# A helical minibinder against Mediator subunit 11

The target was subunit 11 of Mediator, the complex that links transcriptional regulators to RNA polymerase II. Its site ran along two long helices, rich in exposed hydrophobic side chains, and included the polar loop joining them.

Target sequence: MANERLRVLEDVEKEIASVLQCAGNIVLELSKDKTNASFLDRQLIQFQTSVNRVESELTSQIRYLTQVKRTTVVLVCERQQFQQQSCSA

The starting binder, 89 residues in three helices: QSEEAEKLADSIRALAAKRAEVPGDDDGEAQEAIDKAVAVAADALADPAKRLINKYLISVEAIVKLIEEGDGDDDDDDDEEVELIEALQ

Predicted starting complex, target first:
Amino acid sequence: MANERLRVLEDVEKEIASVLQCAGNIVLELSKDKTNASFLDRQLIQFQTSVNRVESELTSQIRYLTQVKRTTVVLVCERQQFQQQSCSA
Amino acid sequence: QSEEAEKLADSIRALAAKRAEVPGDDDGEAQEAIDKAVAVAADALADPAKRLINKYLISVEAIVKLIEEGDGDDDDDDDEEVELIEALQ
Repeated sequence: MANERLRVLEDVEKEIASVLQCAGNIVLELSKDKTNASFLDRQLIQFQTSVNRVESELTSQIRYLTQVKRTTVVLVCERQQFQQQSCSA
Repeated sequence: QSEEAEKLADSIRALAAKRAEVPGDDDGEAQEAIDKAVAVAADALADPAKRLINKYLISVEAIVKLIEEGDGDDDDDDDEEVELIEALQ
């Protein structure tokens, strides 16, 4: 059970690395004298897609972990207020 | 949120199109303006990446606490549950 969750987190880590790679590729391409518009557009699409995918996957995993903890009681209502907490610093 | 990502992508595409119109000369004022715009774009790309990394770290902490509870020690099953819920908020 816990090993399965660690595998999911490992996959998410790889996708986050892809997000960072796309961001780096975009910045590097913008720094060139002559930009390849098709390459830049593909990197932008990939960046947006990967960001959305990772965010959805992490949200789903957090909900699953909350539900596993509470086998007899329905999920507690600490819902979407989560996103404000750790980025404010 | 995807709306903010689309605005960022549109701004980066506009920057790339504007850069393609600039001649390739080593004009210091044109190059300085490009460098500033690239730095702004890099900062804007970093914001969503930081959010994903923070959520990932919170998920890792949650799973580590679950593993510690499932490690065969039964002396602390109440306190860890409260801490996990608060971290998800």

All structures were computed rather than measured, and every gain or loss in binding reflects a prediction about the modelled interface. Each variant was made from the best binder so far, called the parent sequence.

## The edges of the interface

Leu66Met changed a residue in the binder's second helix that only grazed target Leu65 and Lys69. Upon this change, the complex was predicted to form about as readily as before. Methionine settled against target Leu65, apparently adding too little to matter, and the parent sequence stood.

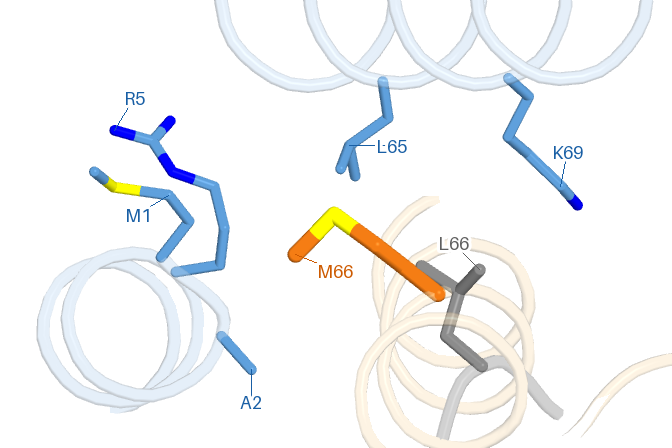
Leu66Met near target Arg5, Leu65 and Lys69, with the old side chain gray, the new one orange and target residues blue. Here and below, any dashes link polar atoms that lie close in one sampled model; only those that persist from model to model count as bonds in the text.

Glu6Asn/Ile58Leu replaced a glutamate that brushed target Gln48 and an isoleucine with no lasting target contact. The pair seemed inconsequential for predicted binding and was not kept. Asn6 hydrogen-bonded to target Gln48, Leu58 stayed out of the interface, and binder Ile63 lost touch with target Leu6. An exposed hydrogen bond competes with water, which may explain the lack of benefit.

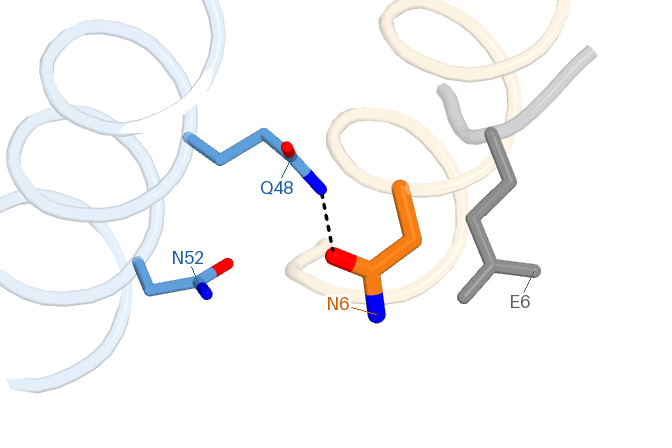
Glu6Asn beside target Gln48 and Asn52.

Ser2Trp enlarged a residue at the start of the first helix, just within reach of target Asn52. This variant was expected to leave the binder far less able to bind. The complex could not be modelled with confidence, so no contacts explain the result, though the indole may have been too bulky there.

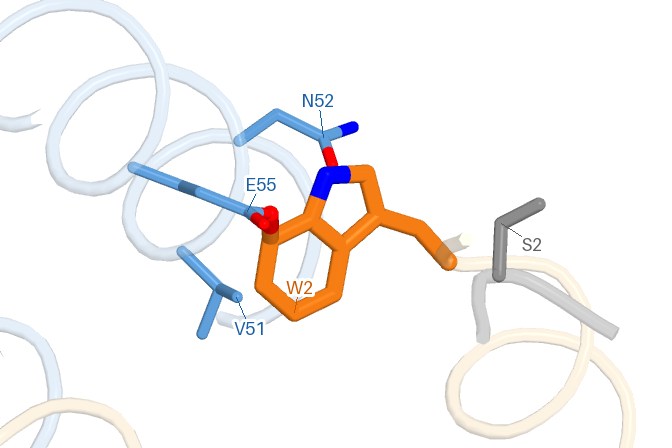
Ser2Trp with target Val51, Asn52 and Glu55.

## The target's loop and flanking helices

Arg19Lys altered a side chain that hydrogen-bonded to the backbone of target Leu30, Ser31 and Lys32 and formed a salt bridge with Asp33. Predicted binding was stronger than that of the parent sequence, and the change was carried forward. Lysine kept the bonds to target Leu30 and Lys32 and added one to Thr35, while binder Ala9 met target Leu44. Its compact ammonium group probably suited the loop's oxygens well enough to outweigh the lost salt bridge.

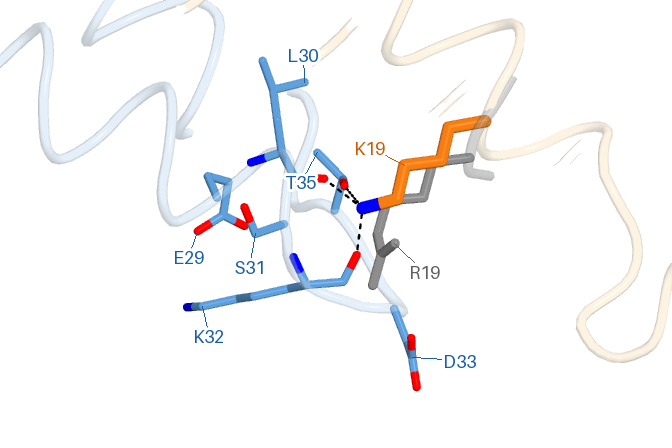
Arg19Lys beside target Leu30, Ser31, Lys32, Asp33 and Thr35.

Ser2Ala/Arg13Gln changed the serine near target Asn52 and an arginine that paired with target Asp41 while lying against Leu44. With these changes, the complex was predicted to form less readily. Ala2 remained peripheral, and Gln13 kept only a hydrogen bond to target Asp41. Losing the arginine's charge and packing was the likelier cause, although neither change was tested alone.

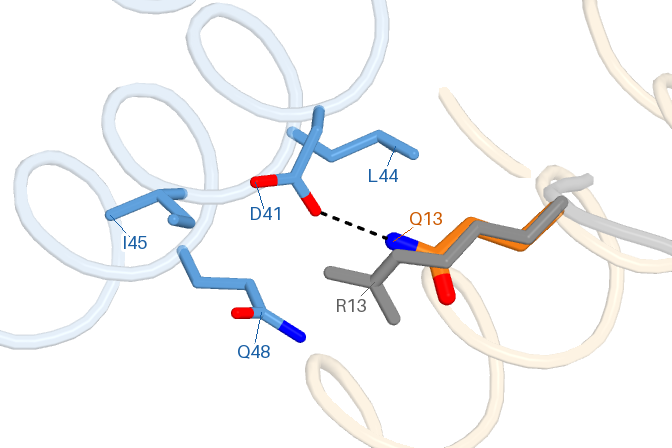
Arg13Gln with target Asp41, Leu44, Ile45 and Gln48.

Leu52Tyr/Lys65Ala replaced a leucine nestled against target Val51, Val54 and Glu55, and a lysine that skimmed target Thr72. The combination appeared highly unfavorable to predicted binding. No reliable arrangement of the complex emerged, so crowding by the tyrosine ring is only a plausible guess.

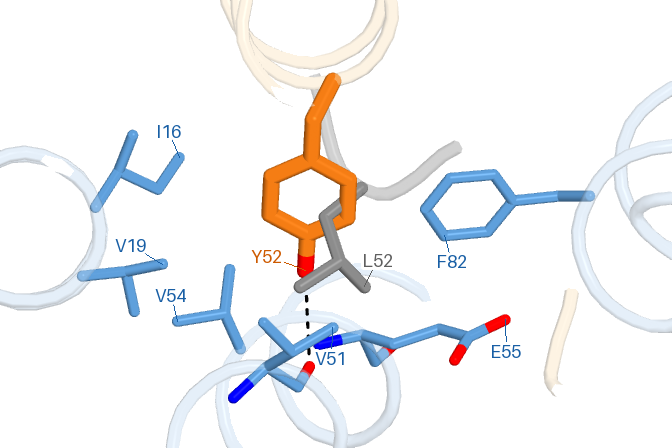
Leu52Tyr among target Ile16, Val19, Val51, Val54 and Glu55.

Lys19Ala/Ala62Met shortened the lysine bonded to the target's loop and lengthened an alanine lightly touching target Leu65. The resulting binder was expected to be less able to bind. Met62 reached target Leu65 and Thr66, but Ala19 held nothing, and binder Ile12 came away from target Ile26, Leu30 and Leu40. Releasing the loop may have loosened that whole end, despite contacts gained elsewhere.

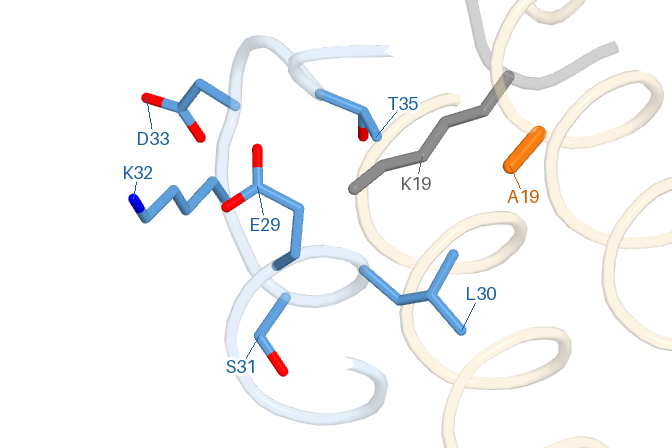
Lys19Ala beside target Leu30, Lys32, Asp33 and Thr35.

In Ile12Met/Leu45Ile, the original isoleucine lay against target Ile26, Leu30, Leu40 and Leu44, and the leucine against target Ala23, Ile26 and Phe47. Computed binding was weaker than the parent sequence's. Ile45 retained the same partners, whereas Met12 kept only target Leu44. This suggests, without isolating the cause, that branched Ile12 filled its patch better.

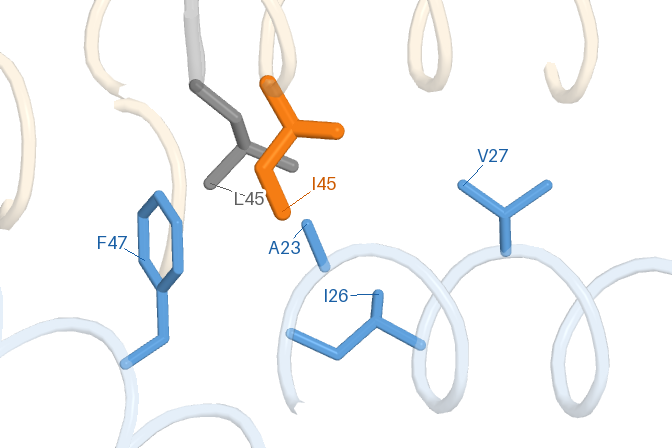
Leu45Ile with target Ala23, Ile26, Val27 and Phe47.

## Around the ends of the binder's first helix

Gln1Arg/Ala5Tyr changed a glutamine that rested on and hydrogen-bonded to target Glu55, and an alanine in marginal contact with target Gln48. Upon these changes, the modelled complex formed less readily. Arg1 scarcely reached target Glu55, while Tyr5 bonded to it and covered Gln48, Val51 and Asn52. With contacts both gained and lost, the structure offered no clear explanation.

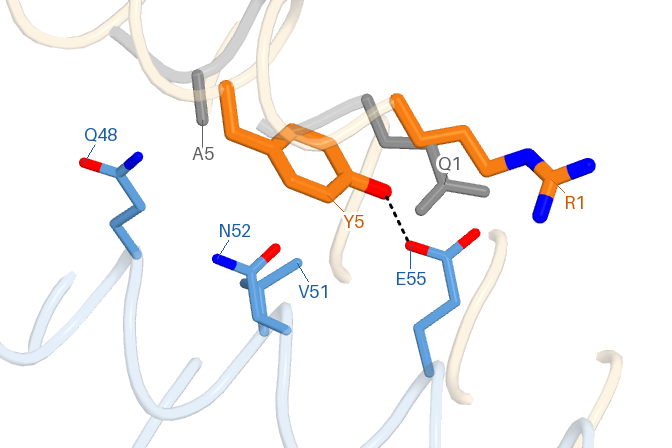
Gln1Arg/Ala5Tyr with target Gln48, Val51, Asn52 and Glu55.

Ala16Tyr put a ring where a methyl group had grazed target Leu30, Thr35 and Leu40. In the parent sequence, it seemed unfavorable to predicted binding. The tyrosine lay against target Thr35, Ala37 and Leu40, so contacts alone did not account for the loss. Perhaps bulk beside the loop cost more than it returned.

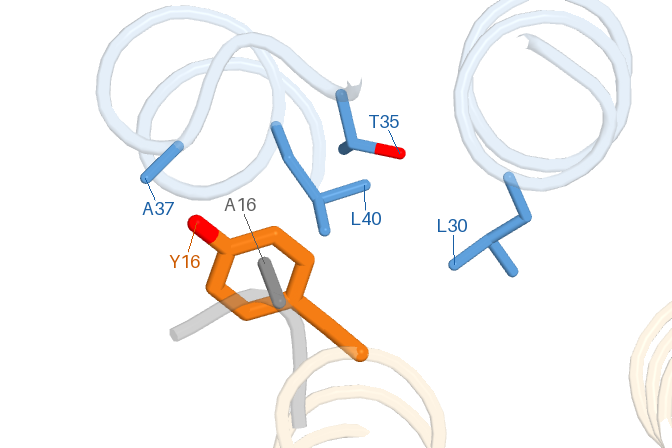
Ala16Tyr among target Leu30, Thr35, Ala37 and Leu40.

Gln1Met/Pro48Ile replaced the glutamine bonded to target Glu55 and a second-helix proline resting on target Phe47. This variant was predicted to leave the binder better able to bind, and it became the parent sequence. Both new side chains reached target Val51, Ile48 still covered Phe47, and binder Leu52 picked up target Val19. Fuller burial of this nonpolar patch probably helped, though the credit cannot be divided.

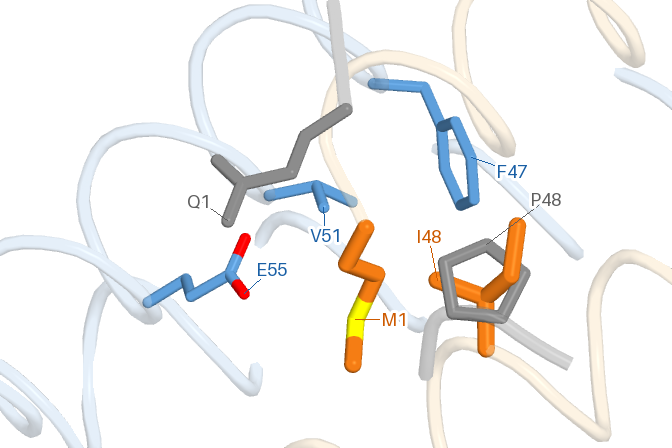
Gln1Met/Pro48Ile with target Phe47, Val51 and Glu55.

## The binder's central helix and its neighbors

Ala49His/Ser59Val enlarged two loosely engaged residues, the alanine near target Val19 and Leu20 and the serine near target Leu9, Leu58, Ile62 and Leu65. Predicted binding was far stronger than that of the parent sequence, and both changes were kept. His49 pressed against target Val19 and Leu20, and Val59 against target Leu58, Gln61 and Ile62. Elsewhere, binder Asp77 paired with target Lys69, and the binder's N-terminal backbone bonded to target Glu55. Either change, or both, may have filled slack space over hydrophobic surface.

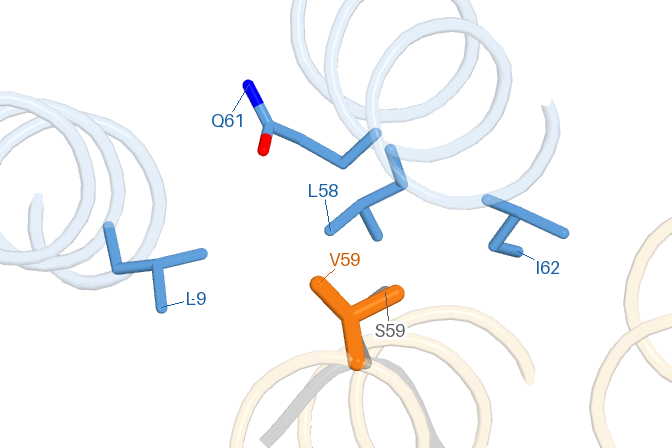
Ser59Val among target Leu9, Leu58, Gln61 and Ile62.

Glu6Lys/Lys19Arg/Leu88Asn changed the glutamate near target Gln48, the lysine at the target's loop, and a third-helix leucine lying on target Thr59, Ile62 and Arg63. With all three in place, the complex was predicted to form far less readily. Lys6 remained marginal, Arg19 lacked the bond to target Thr35, and Asn88 disengaged, while binder Asp77 lost its salt bridge to target Lys69. Arginine had already fared worse than lysine at position 19, and losing the third helix's hydrophobic foothold probably compounded that.

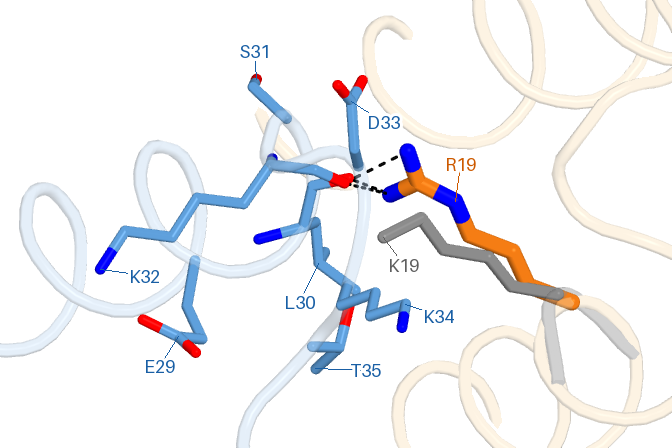
Lys19Arg beside target residues Glu29 through Thr35.

## The tips of the target's helices

Glu69Val/Glu80Gln neutralized two binder acids near target Lys69: Glu69 brushed it, while Glu80 lay against it in a salt bridge. The pair appeared unfavorable to computed binding. Neither replacement held the target, binder Asp77 also let go of target Lys69, and binder Leu84 left target Ile62. Charge pairing may therefore have helped seat the third helix.

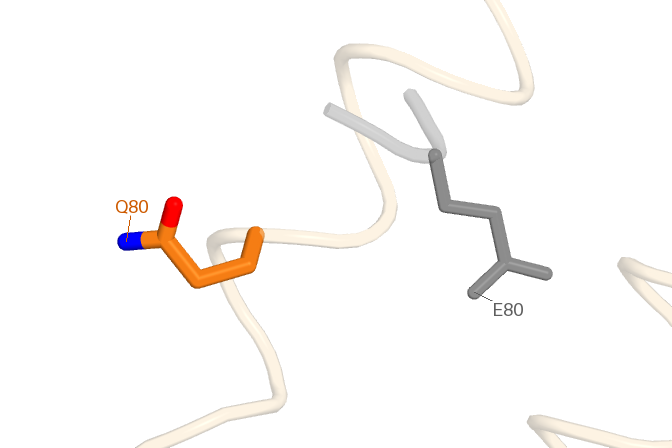
Glu80Gln, with the old binder laid onto the new pose and no target residue near enough to draw.

Ile67Val/Ile85Ala trimmed one isoleucine resting on target Ala2 and another just reaching target Arg70. The variant was expected to be about as able to bind as the parent sequence, which was retained. Val67 only skimmed target Ala2 and Ala85 made no persistent contact, suggesting that these outlying interactions contributed little.

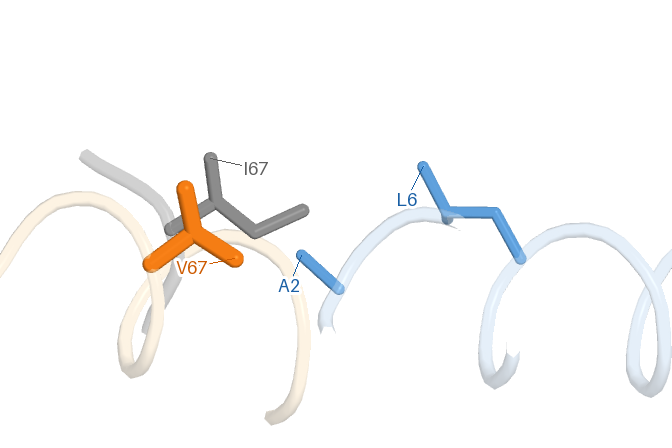
Ile67Val beside target Ala2 and Leu6.

## Leucines along the target's face

Ala9Val/Val38Ile/Val60His changed an alanine against target Leu44 and Gln48, a valine against target Leu30, and another against target Leu9. Predicted binding was stronger than that of the parent sequence, and all three were adopted. Each new residue kept its leucine partner. Binder His49 and Leu52 gained target Ile16, and Lys19 bonded to the backbone of target Asp33, although the N-terminal hydrogen bonds to target Glu55 disappeared. The larger side chains may have reseated the binder, but no single one can be credited.

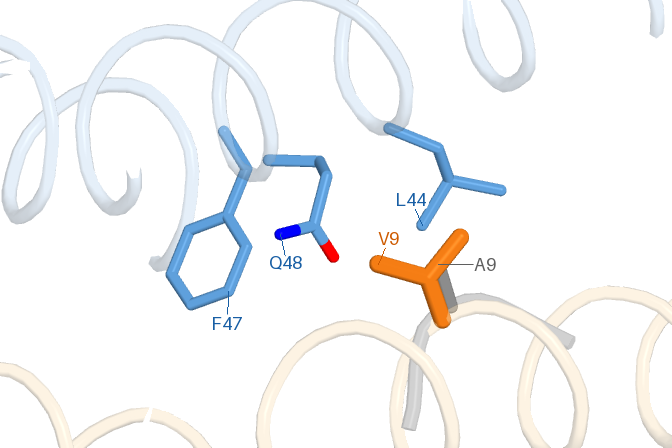
Ala9Val with target Leu44, Phe47 and Gln48.

## The whole interface

That variant was the best overall, with a confidently modelled interface and far better predicted binding than the start. It carried Gln1Met/Ala9Val/Arg19Lys/Val38Ile/Pro48Ile/Ala49His/Ser59Val/Val60His.

Final sequence: MSEEAEKLVDSIRALAAKKAEVPGDDDGEAQEAIDKAIAVAADALADIHKRLINKYLIVHEAIVKLIEEGDGDDDDDDDEEVELIEALQ

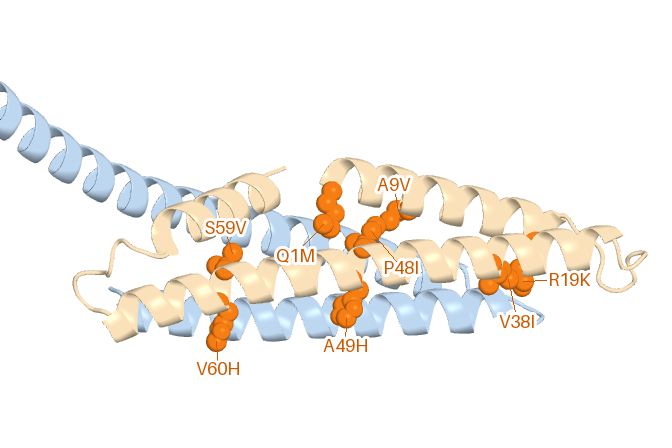
The final complex, with the target pale blue, the binder pale orange and side chains differing from the start as orange spheres.

The predictions favored a largely hydrophobic stripe along the binder's second helix: Ile38, Leu45, Ile48, His49, Leu52, Val59 and His60, together with Tyr56 and Ile63, which were never varied. Branched Val9 and Ile12 extended it onto the first helix, and Leu88 onto the third. Around it, the favored design placed Lys19 at the target's loop, Arg13 opposite target Asp41, and acids at positions 77 and 80 facing target Lys69.

The predictions disfavored large aromatic residues at binder positions 2 and 16, and possibly at 5 and 52, where tyrosine came with other changes. Variants that removed the flanking charges or made Leu88 polar also fared poorly. Overall, they favored modest enlargement over the target's hydrophobic face, with the surrounding polar anchors kept in place.